# Antibody Fv designs against type II secretion system protein G

The target is type II secretion system protein G from Marinobacter.

Target sequence: MIALMASLAAPVVYKSVVRAKESALKETLQISRLALDDFYTDKGRYPSTLSELVEEKYLRSEPYDPVIESSTQWVLERSYERQGIIDISSASNEAALDGSLYSEW

Starting Fv, with heavy chain (HC) and light chain (LC) each numbered sequentially: VH: DVQLQESGPSLVKPSQTLSLTCSVTGDTKRIKGWSWIRKFPGNRLEYMGFVFPDGEAYYNPSLKSRISITRDTSKNQYYLDLNSVTTEDTATYYCANYKLSYWGQGTLVTVSA VL: DIVLTQSPATLSVTPGNSVSLSCRASQSVDTNLHWYQQKSHESPRLLIKYASLSMSGIPSRFSGSGSGTDFTLSINSVETEDFGMYFCQQSESDPRTFGGGTKLEIK

In silico complex, binder last:
Amino acid sequence: MIALMASLAAPVVYKSVVRAKESALKETLQISRLALDDFYTDKGRYPSTLSELVEEKYLRSEPYDPVIESSTQWVLERSYERQGIIDISSASNEAALDGSLYSEW
Amino acid sequence: DVQLQESGPSLVKPSQTLSLTCSVTGDTKRIKGWSWIRKFPGNRLEYMGFVFPDGEAYYNPSLKSRISITRDTSKNQYYLDLNSVTTEDTATYYCANYKLSYWGQGTLVTVSA
Amino acid sequence: DIVLTQSPATLSVTPGNSVSLSCRASQSVDTNLHWYQQKSHESPRLLIKYASLSMSGIPSRFSGSGSGTDFTLSINSVETEDFGMYFCQQSESDPRTFGGGTKLEIK
């Protein structure tokens, strides 16, 4: 009975972990994009690095991608005219649970 | 999903202003801006410029004295004006989002006397 | 302006064979290099963003590689719907620029 119940629980636990990572990634993207835009509103330019968002107190720490498991592998869209990072996306081209690619979120 | 559609005249006389409209439908929440691109005869693509949602625009320096890109966010419409056209401005004109991942179908504009 | 040089200008291939298309930048664009397909009478379609990230719905036979100045679009086992123009485009520096294109045609 215990071994059977553990075998039935494993797929549910796996999907729960992935859903948690996906929720964390969505939240991180939203918060990071808001911080980028707030920085622009205050400074008249975008930050040159993600570290600048932390140094200037727009974020408490550098964004962490829980799917890639890194804070240094983001895809950063830059604008020459606005002098910095205008958007951030995951570098993971893996499919999410809903079939979309993390890099397109 | 986002869909874009170009509209405007297909024939313009030299020295006149070419005016095109891009109409956008769909979810534009994450769209950072809108671009105009043209394709000349012979398959050469030129990025013309873009406009941010707040109305600030940036132009290819090769066109800066002649180009204007504006928007009307209440209509989800984006406009290209290209002044003082010559036959060398004959091209297919596309609108696209800032990332160039959504494109309109294109409209051929011929500049001819 | 950053000049993107695509080679070859025309590439003739028998369906089922594999091909590689080259894009070289006049200065480093890091990974800010994107690939588009344009078939006759259609708009450009973004295939690969940031050198190697395939867009949703793009067949797995398309792949991109490279960084800095040298980039490659690879098409394994070309299919008849793959024929058309292929463009690279850089977003490292404004103005954004496109390569001159490679025409992929049936042999």
């Amino acid at each position: 009975m215990i071994a059977l119940m553990a075998s039935l629980a494993a797929p549910v636990v796996y999907k729960s972990v992935v859903r948690a990572k996906e929720s964390a990634l969505k939240e991180t993207l939203q918060i990071s994009r808001l911080a980028l835009d707030d920085f622009y509103t205050d400074k008249g330019r975008y930050p040159s690095t993600l570290s600048e968002l932390v140094e200037e107190k727009y974020l408490r720490s550098e964004p962490y991608d829980p799917v890639i498991e890194s804070s240094t592998q983001w895809v950063l869209e830059r604008s020459y005219e606005r002098q910095g990072i205008i958007d951030i996306s995951s570098a993971s081209n893996e499919a999410a649970l809903d079939g979309s690619l993390y890099s397109e979120w | 999903d986002v869909q874009l559609q170009e509209s405007g005249p297909s024939l313009v006389k030299p020295s006149q202003t070419l005016s095109l409209t891009c109409s956008v439908t769909g979810d534009t929440k994450r769209i950072k801006g809108w671009s105009w691109i043209r394709k000349f005869p012979g398959n050469r693509l030129e990025y013309m410029g873009f406009v941010f949602p707040d109305g600030e625009a940036y132009y290819n320096p090769s066109l800066k004295s002649r180009i204007s890109i504006t928007r009307d966010t209440s209509k989800n419409q984006y406009y290209l004006d290209l002044n003082s056209v010559t036959t060398e401005d004959t091209a297919t004109y596309y609108c696209a989002n800032y990332k160039l991942s959504y494109w309109g179908q294109g409209t051929l504009v011929t500049v001819s006397a | 302006d950053i000049v993107l040089t695509q080679s070859p200008a025309t590439l003739s291939v028998t369906p089922g064979n594999s091909v590689s298309l080259s894009c070289r930048a006049s200065q480093s664009v890091d990974t800010n290099l994107h690939w588009y397909q344009q078939k006759s009478h259609e708009s450009p379609r973004l295939l690969i963003k940031y050198a190697s990230l395939s867009m949703s719905g793009i067949p797995s036979r398309f792949s991109g590689s490279g960084s800095g100045t040298d980039f490659t679009l690879s098409i394994n086992s070309v299919e008849t719907e793959d024929f058309g123009m292929y463009f690279c485009q850089q977003s490292e520096s404004d103005p954004r620029t496109f390569g001159g294109g490679t025409k992929l045609e049936i042999k």

The structures described here, and every conclusion about binding, come from computation rather than measurement.

## CDR-H2 and its neighboring loops

The first design changes the starting Fv at two CDR-H2 positions, HC Phe52→Met and HC Tyr58→Arg. The original rings lie against target Arg82 and Glu81, respectively. Predicted affinity decreases sharply, and the starting Fv remains the working design. No reliable complex emerges. Flexible side chains may support this target loop less well than rings, but the two effects cannot be separated.

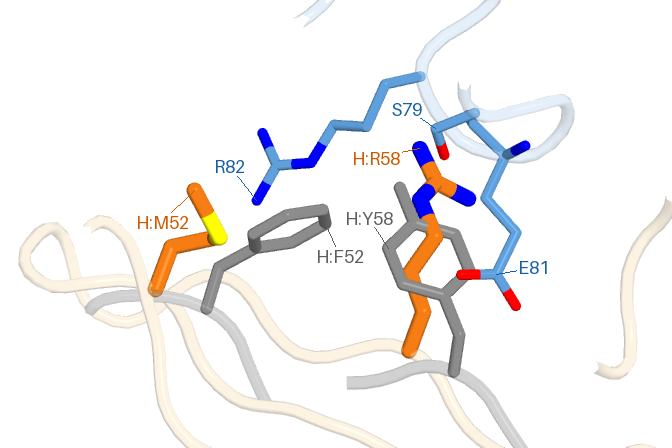
HC Phe52→Met and HC Tyr58→Arg are shown with old side chains in gray, new ones in orange and target Ser79, Glu81 and Arg82 in blue. Each close-up shows one of several predicted models, with close polar atoms joined by dashes; a bond that most other predictions lack is treated as absent in the text.

Design 2 combines HC Phe52→Glu, HC Tyr98→Ser, LC Ser54→Arg and LC Asp94→Ser. HC Phe52 contacts target Arg82, and HC Tyr98 covers target Glu77 and Ile86. The LC Ser54 backbone hydrogen-bonds to target Asn93, while LC Asp94 rests on target Tyr80, near the like charge of Glu81. The combination is strongly disfavored by the calculation. Its binding mode is uncertain, so no single change can be blamed.

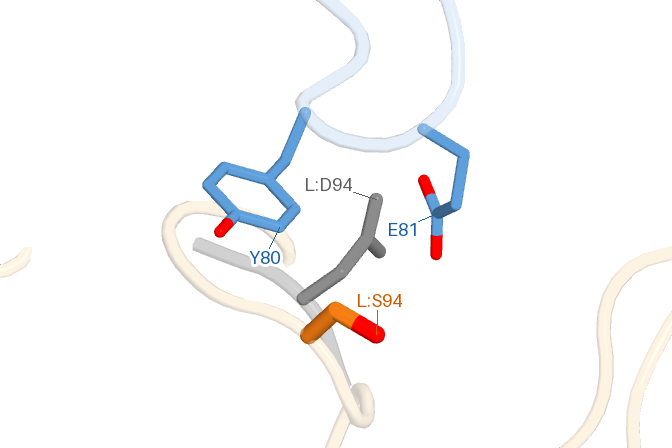
LC Asp94→Ser is shown beside target Tyr80 and Glu81.

Design 3 pairs HC Tyr98→Asp, at the ring covering target Glu77 and Ile86, with LC Tyr50→Phe, at the ring against target Val75. Predicted affinity is essentially unchanged, and neither change is adopted. HC Asp98 makes no consistent contact, LC Phe50 touches both Val75 and Glu77, and HC Tyr58 gains a hydrogen bond to the target Glu81 backbone. The HC Tyr98 ring and the LC Tyr50 hydroxyl appear dispensable, although gains could be offsetting losses.

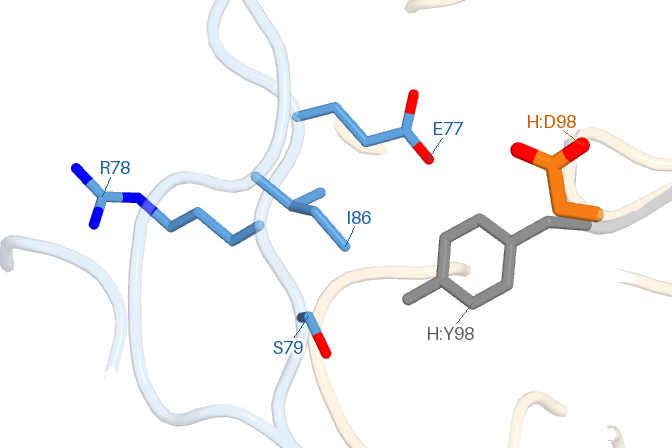
HC Tyr98→Asp is shown with target Glu77, Arg78, Ser79 and Ile86.

In design 4, HC Lys32→Asn replaces a residue that forms a salt bridge with target Asp37 and contacts Asp87. LC Tyr50→Thr shortens the side chain against target Val75. This design underperforms in silico by a wide margin and cannot be placed reliably. Both replacements may be too short to reach the original partners.

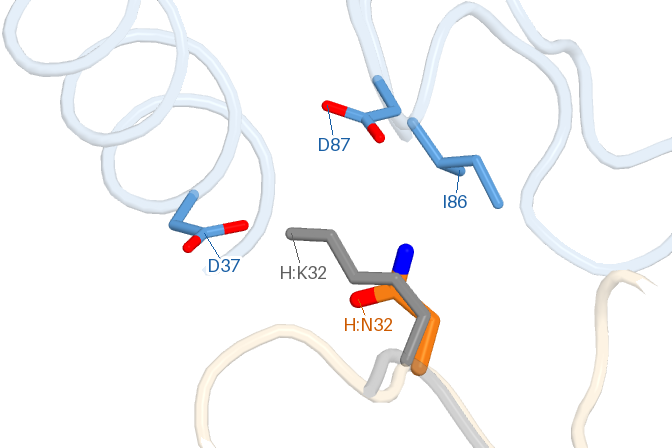
HC Lys32→Asn is shown with target Asp37, Ile86 and Asp87.

Design 5 carries HC Phe52→Tyr, HC Asp54→Lys, HC Tyr58→Val and LC Leu53→Val. HC Phe52 and HC Asp54 engage target Arg82 through packing and a salt bridge, respectively. HC Tyr58 touches target Glu81, and LC Leu53 touches target Asn93. The design comes out far behind in the prediction, with no dependable binding geometry. A lysine facing Arg82 would turn attraction into repulsion, one plausible cause among the four changes.

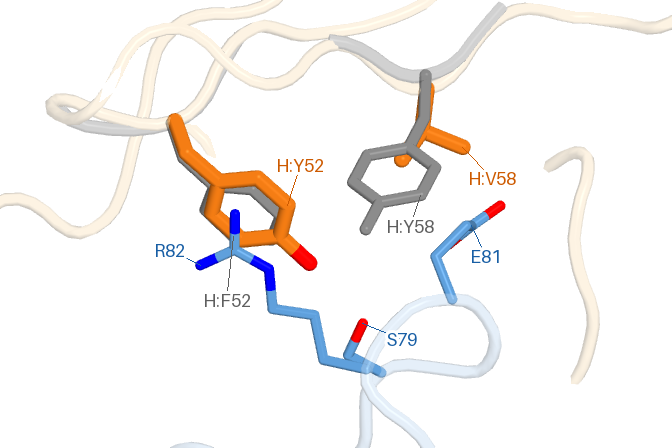
HC Phe52→Tyr and HC Tyr58→Val are overlaid on the working design's pose near target Ser79, Glu81 and Arg82.

Design 6 alters charge through HC Lys32→Glu, HC Asp54→Leu, HC Tyr58→Asp and LC Tyr50→Arg. The original residues meet target Asp37 and Asp87, Arg82, Glu81 and Val75, in that order. The set is expected to reduce affinity greatly. No trustworthy complex is available to inspect, but the new carboxylates would face acidic target residues, and leucine cannot form a salt bridge with Arg82.

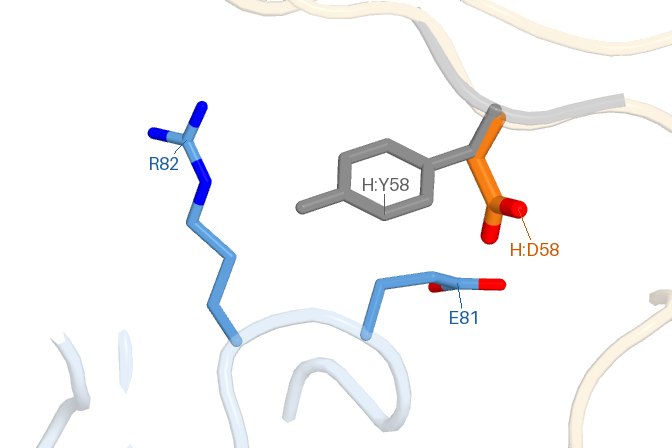
HC Tyr58→Asp is overlaid on the working design's pose beside target Glu81 and Arg82.

## The CDR-H2 and CDR-L2 contact patches

Design 7 introduces HC Phe52→Trp, at the ring against target Arg82, and LC Ser54→Tyr, where the backbone hydrogen-bonds to target Asn93. It is favored by the calculation and becomes the working design.

HC Trp52 spreads across target Ser79, Arg82 and Ile86 and hydrogen-bonds to Glu81. LC Tyr54 retains the original bond, adds one to the Asn93 backbone, and lies against Asn93 and Leu101. HC Lys32 also gives up its packing on target Asp87 and bonds to the Ile86 backbone. The larger rings probably help by combining broader coverage with hydrogen bonding, though their separate shares are unknown.

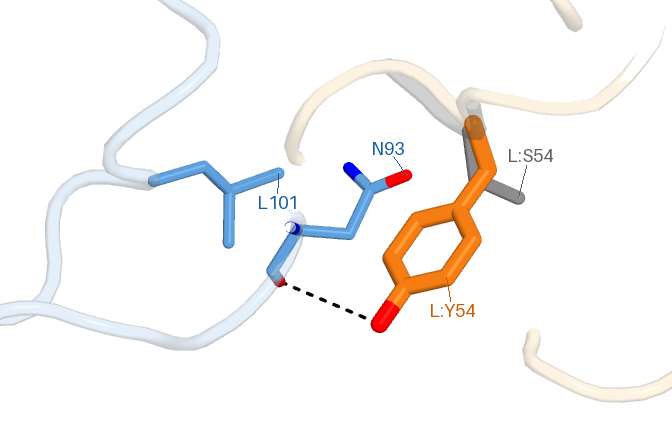
LC Ser54→Tyr is shown with target Asn93 and Leu101.

Design 8 makes only LC Tyr50→Asp, at the contact with target Val75. Predicted affinity decreases steeply, and the change is discarded. The aspartate still touches Val75, and LC Ser56 gains a hydrogen bond to target Glu104. However, LC Ser56 loses target Leu101, and HC Lys32 loses its contacts with target Ile86. A small, charged group probably suits a hydrophobic valine near Glu77 poorly. Together with the tolerated phenylalanine, this suggests that the ring is what matters.

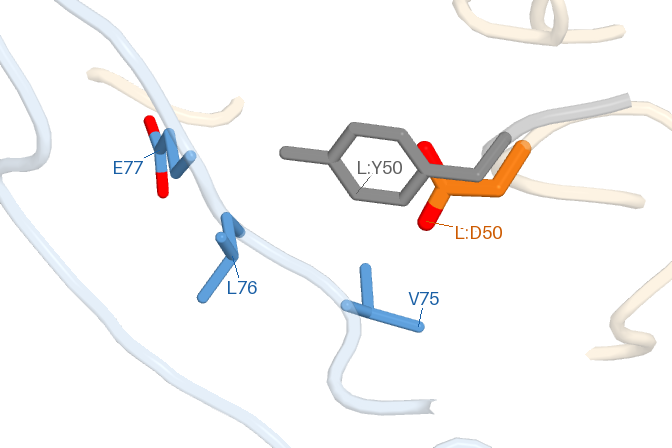
LC Tyr50→Asp is shown with target Val75, Leu76 and Glu77.

Design 9 combines HC Arg30→Phe, HC Trp52→Tyr, LC Ser56→Pro and LC Asp94→Tyr. HC Arg30 forms a salt bridge with target Asp87 while lying near Arg33, and HC Trp52 contacts target Ser79, Glu81, Arg82 and Ile86. LC Ser56 touches target Leu101 and bonds through its backbone to Glu104, whereas LC Asp94 only grazes target Tyr80 and Glu81. The design underperforms badly in silico, and its placement is unresolved. Possible causes include the missing salt bridge, the smaller CDR-H2 ring and proline's lack of a backbone NH.

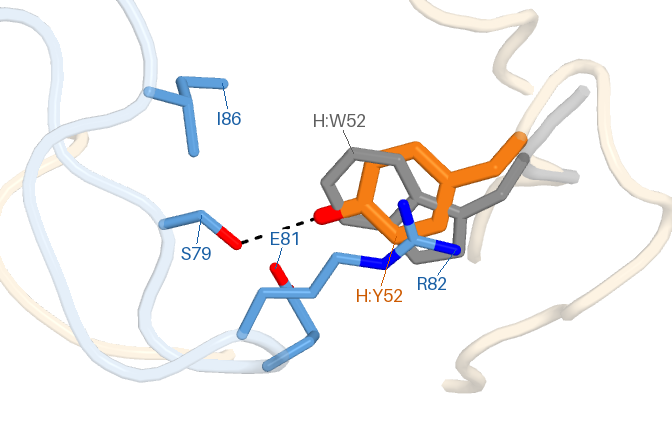
HC Trp52→Tyr is shown with target Ser79, Glu81, Arg82 and Ile86.

In design 10, HC Glu56→Asp shortens a salt-bridge partner of target Arg82, and HC Tyr58→Ser removes the ring against target Glu81. The result is about level in the prediction, so the working design stands. HC Asp56 preserves the salt bridge, although it sits near the like charge of Glu81, which HC Ser58 scarcely reaches. With HC Trp52 present, either acid seems adequate at HC position 56, and HC Tyr58 appears nonessential.

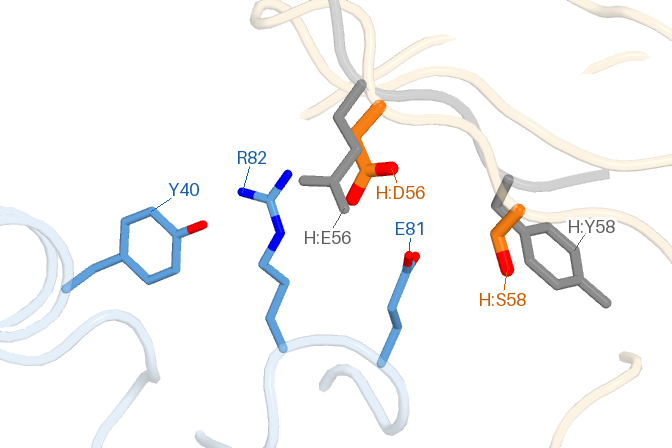
HC Glu56→Asp and HC Tyr58→Ser are shown with target Tyr40, Glu81 and Arg82.

## CDR-H1, CDR-L2 and the surrounding contacts

Design 11 carries HC Lys32→Leu, HC Tyr98→Asp, LC Asp30→Glu and LC Met55→Arg. HC Lys32 forms a salt bridge with target Asp37, touches Ile86 and bonds to its backbone. HC Tyr98 covers target Glu77 and Ile86. LC Asp30 has no regular partner, and LC Met55 only brushes target Leu101 and Glu104. The design comes out ahead in the prediction, and all four changes enter the working design.

LC Arg55 forms a salt bridge with Glu104, HC Leu32 rests against Ile86 and Asp87, and LC Asp94 settles onto target Tyr80. HC Asp98 lies near the like charge of Glu77, while LC Glu30 remains unengaged. The new charge pair and the leucine's hydrophobic contact are plausible sources of the gain, but neither is isolated. The Asp37 salt bridge appears unnecessary in this setting.

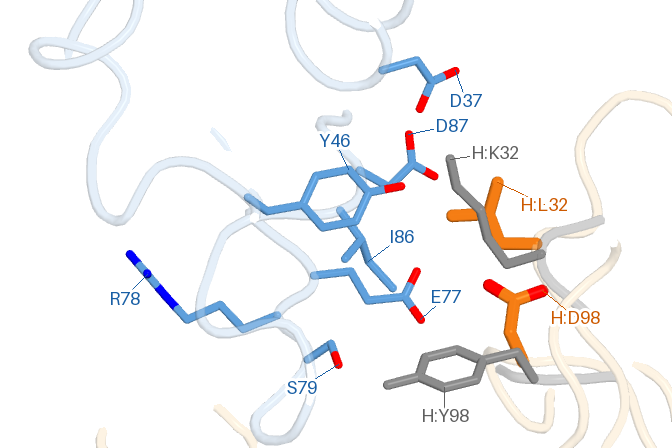
HC Lys32→Leu and HC Tyr98→Asp are shown with target Asp37, Tyr46, Glu77, Arg78, Ser79, Ile86 and Asp87.

Design 12 changes LC Leu53→Phe, at a residue now touching target Ala91, and LC Ser56→Thr, at the contact with target Leu101 and Glu104. The pair is heavily disfavored by the calculation and yields no convincing complex. A bulkier ring or a β-branched side chain could crowd this patch, but the cause remains undetermined.

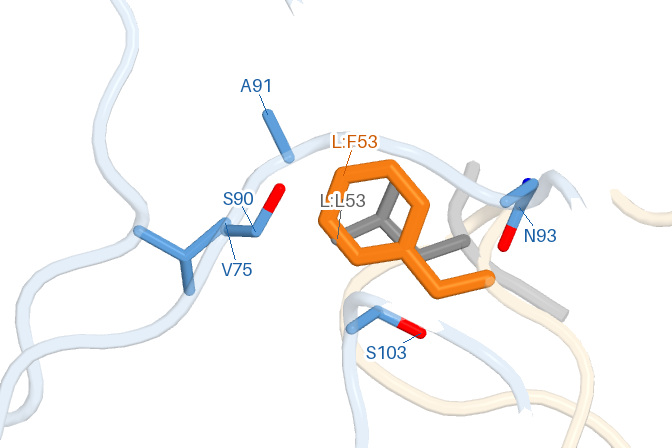
LC Leu53→Phe is shown with target Val75, Ser90, Ala91, Asn93 and Ser103.

In design 13, the single change HC Asp54→Gly removes a carboxylate paired with target Arg82. It is expected to reduce affinity substantially and is not retained. The glycine makes no lasting contact, HC Arg30 loses its packing on target Arg33, and HC Leu32 loses target Ile86. The salt bridge likely helps seat the heavy chain, although added loop flexibility may also matter. This fits the large predicted losses of the designs carrying lysine or leucine here.

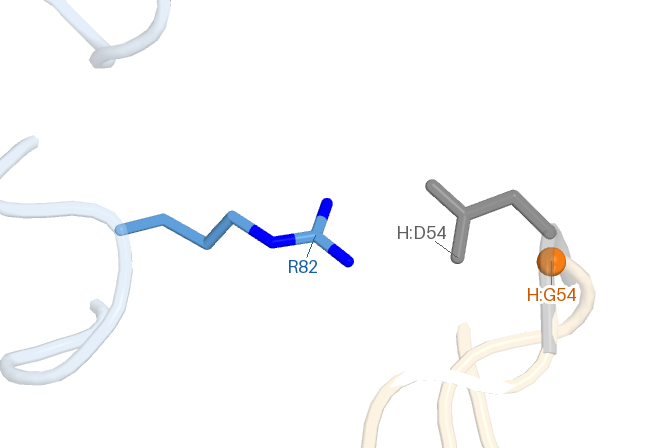
HC Asp54→Gly is shown beside target Arg82.

Design 14 makes only LC Ser56→Asn, where the serine touches target Leu101 and bonds through its backbone to Glu104. Predicted affinity increases, and this becomes the working design. The asparagine preserves both interactions, while the framework residue LC Lys49 gains packing against target Ser103 and Glu104. The benefit may come from better seating of the neighboring residues, since the asparagine's own contacts do not explain it.

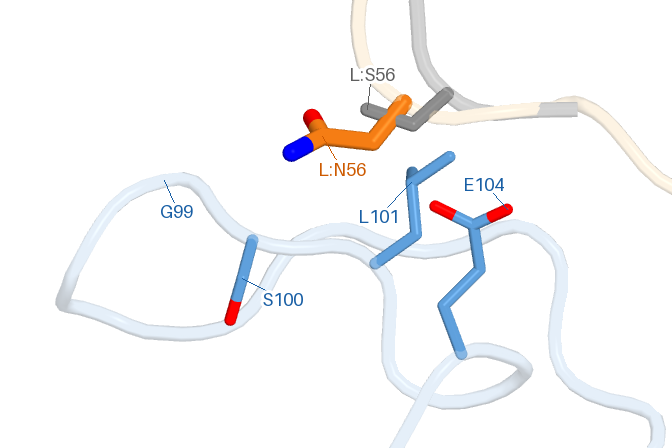
LC Ser56→Asn is shown with target Gly99, Ser100, Leu101 and Glu104.

Design 15 pairs HC Arg30→Gln with LC Tyr50→Lys. The arginine lies against the like-charged target Arg33 and forms a salt bridge with Asp87, and the tyrosine contacts target Val75. The design falls far behind in the prediction, without a well-defined binding mode. Losing the salt bridge and the ring may outweigh any relief of repulsion from Arg33.

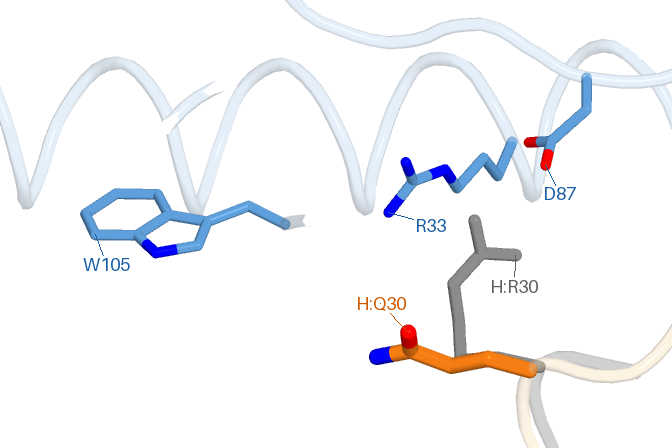
HC Arg30→Gln is overlaid on the working design's pose near target Arg33, Asp87 and Trp105.

## The complete interface

Design 14 is the best overall. It far outperforms the starting Fv in silico, and its interface is predicted with confidence. It carries HC Lys32→Leu, Phe52→Trp and Tyr98→Asp, together with LC Asp30→Glu, Ser54→Tyr, Met55→Arg and Ser56→Asn.

Final sequence: VH: DVQLQESGPSLVKPSQTLSLTCSVTGDTKRILGWSWIRKFPGNRLEYMGFVWPDGEAYYNPSLKSRISITRDTSKNQYYLDLNSVTTEDTATYYCANDKLSYWGQGTLVTVSA VL: DIVLTQSPATLSVTPGNSVSLSCRASQSVETNLHWYQQKSHESPRLLIKYASLYRNGIPSRFSGSGSGTDFTLSINSVETEDFGMYFCQQSESDPRTFGGGTKLEIK

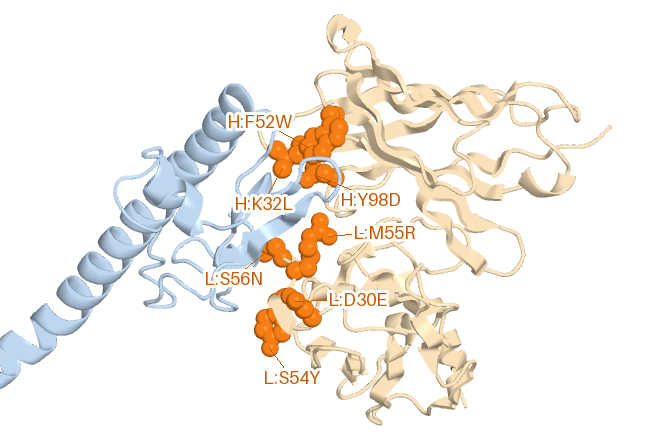
The whole final complex is shown with the target in pale blue, the Fv in pale orange and side chains that differ from the start as orange spheres.

On the heavy chain, the predictions favor surrounding target Arg82 with tryptophan at HC 52 and acids at HC 54 and HC 56. Leucine at HC 32 suits target Ile86. HC Arg30 and HC Lys99 complement target Asp87, with the lysine also pairing with Glu77, although that lysine is never varied.

On the light chain, the predictions favor an aromatic ring at LC 50 against target Val75, tyrosine at LC 54 against Asn93, and asparagine at LC 56 beside Leu101 and Glu104. Positive side chains at LC 49 and LC 55 complement target Glu104. Across both chains, single changes directly support only HC Asp54, LC Tyr50 and LC Asn56, while the rings at HC 58 and HC 98 appear replaceable.

The predictions most clearly disfavor removing the HC 54 carboxylate or placing aspartate at LC 50. Evidence from combined changes also argues against other nonaromatic residues at LC 50, methionine, glutamate or tyrosine at HC 52, neutral residues at HC 30, and proline or threonine at LC 56.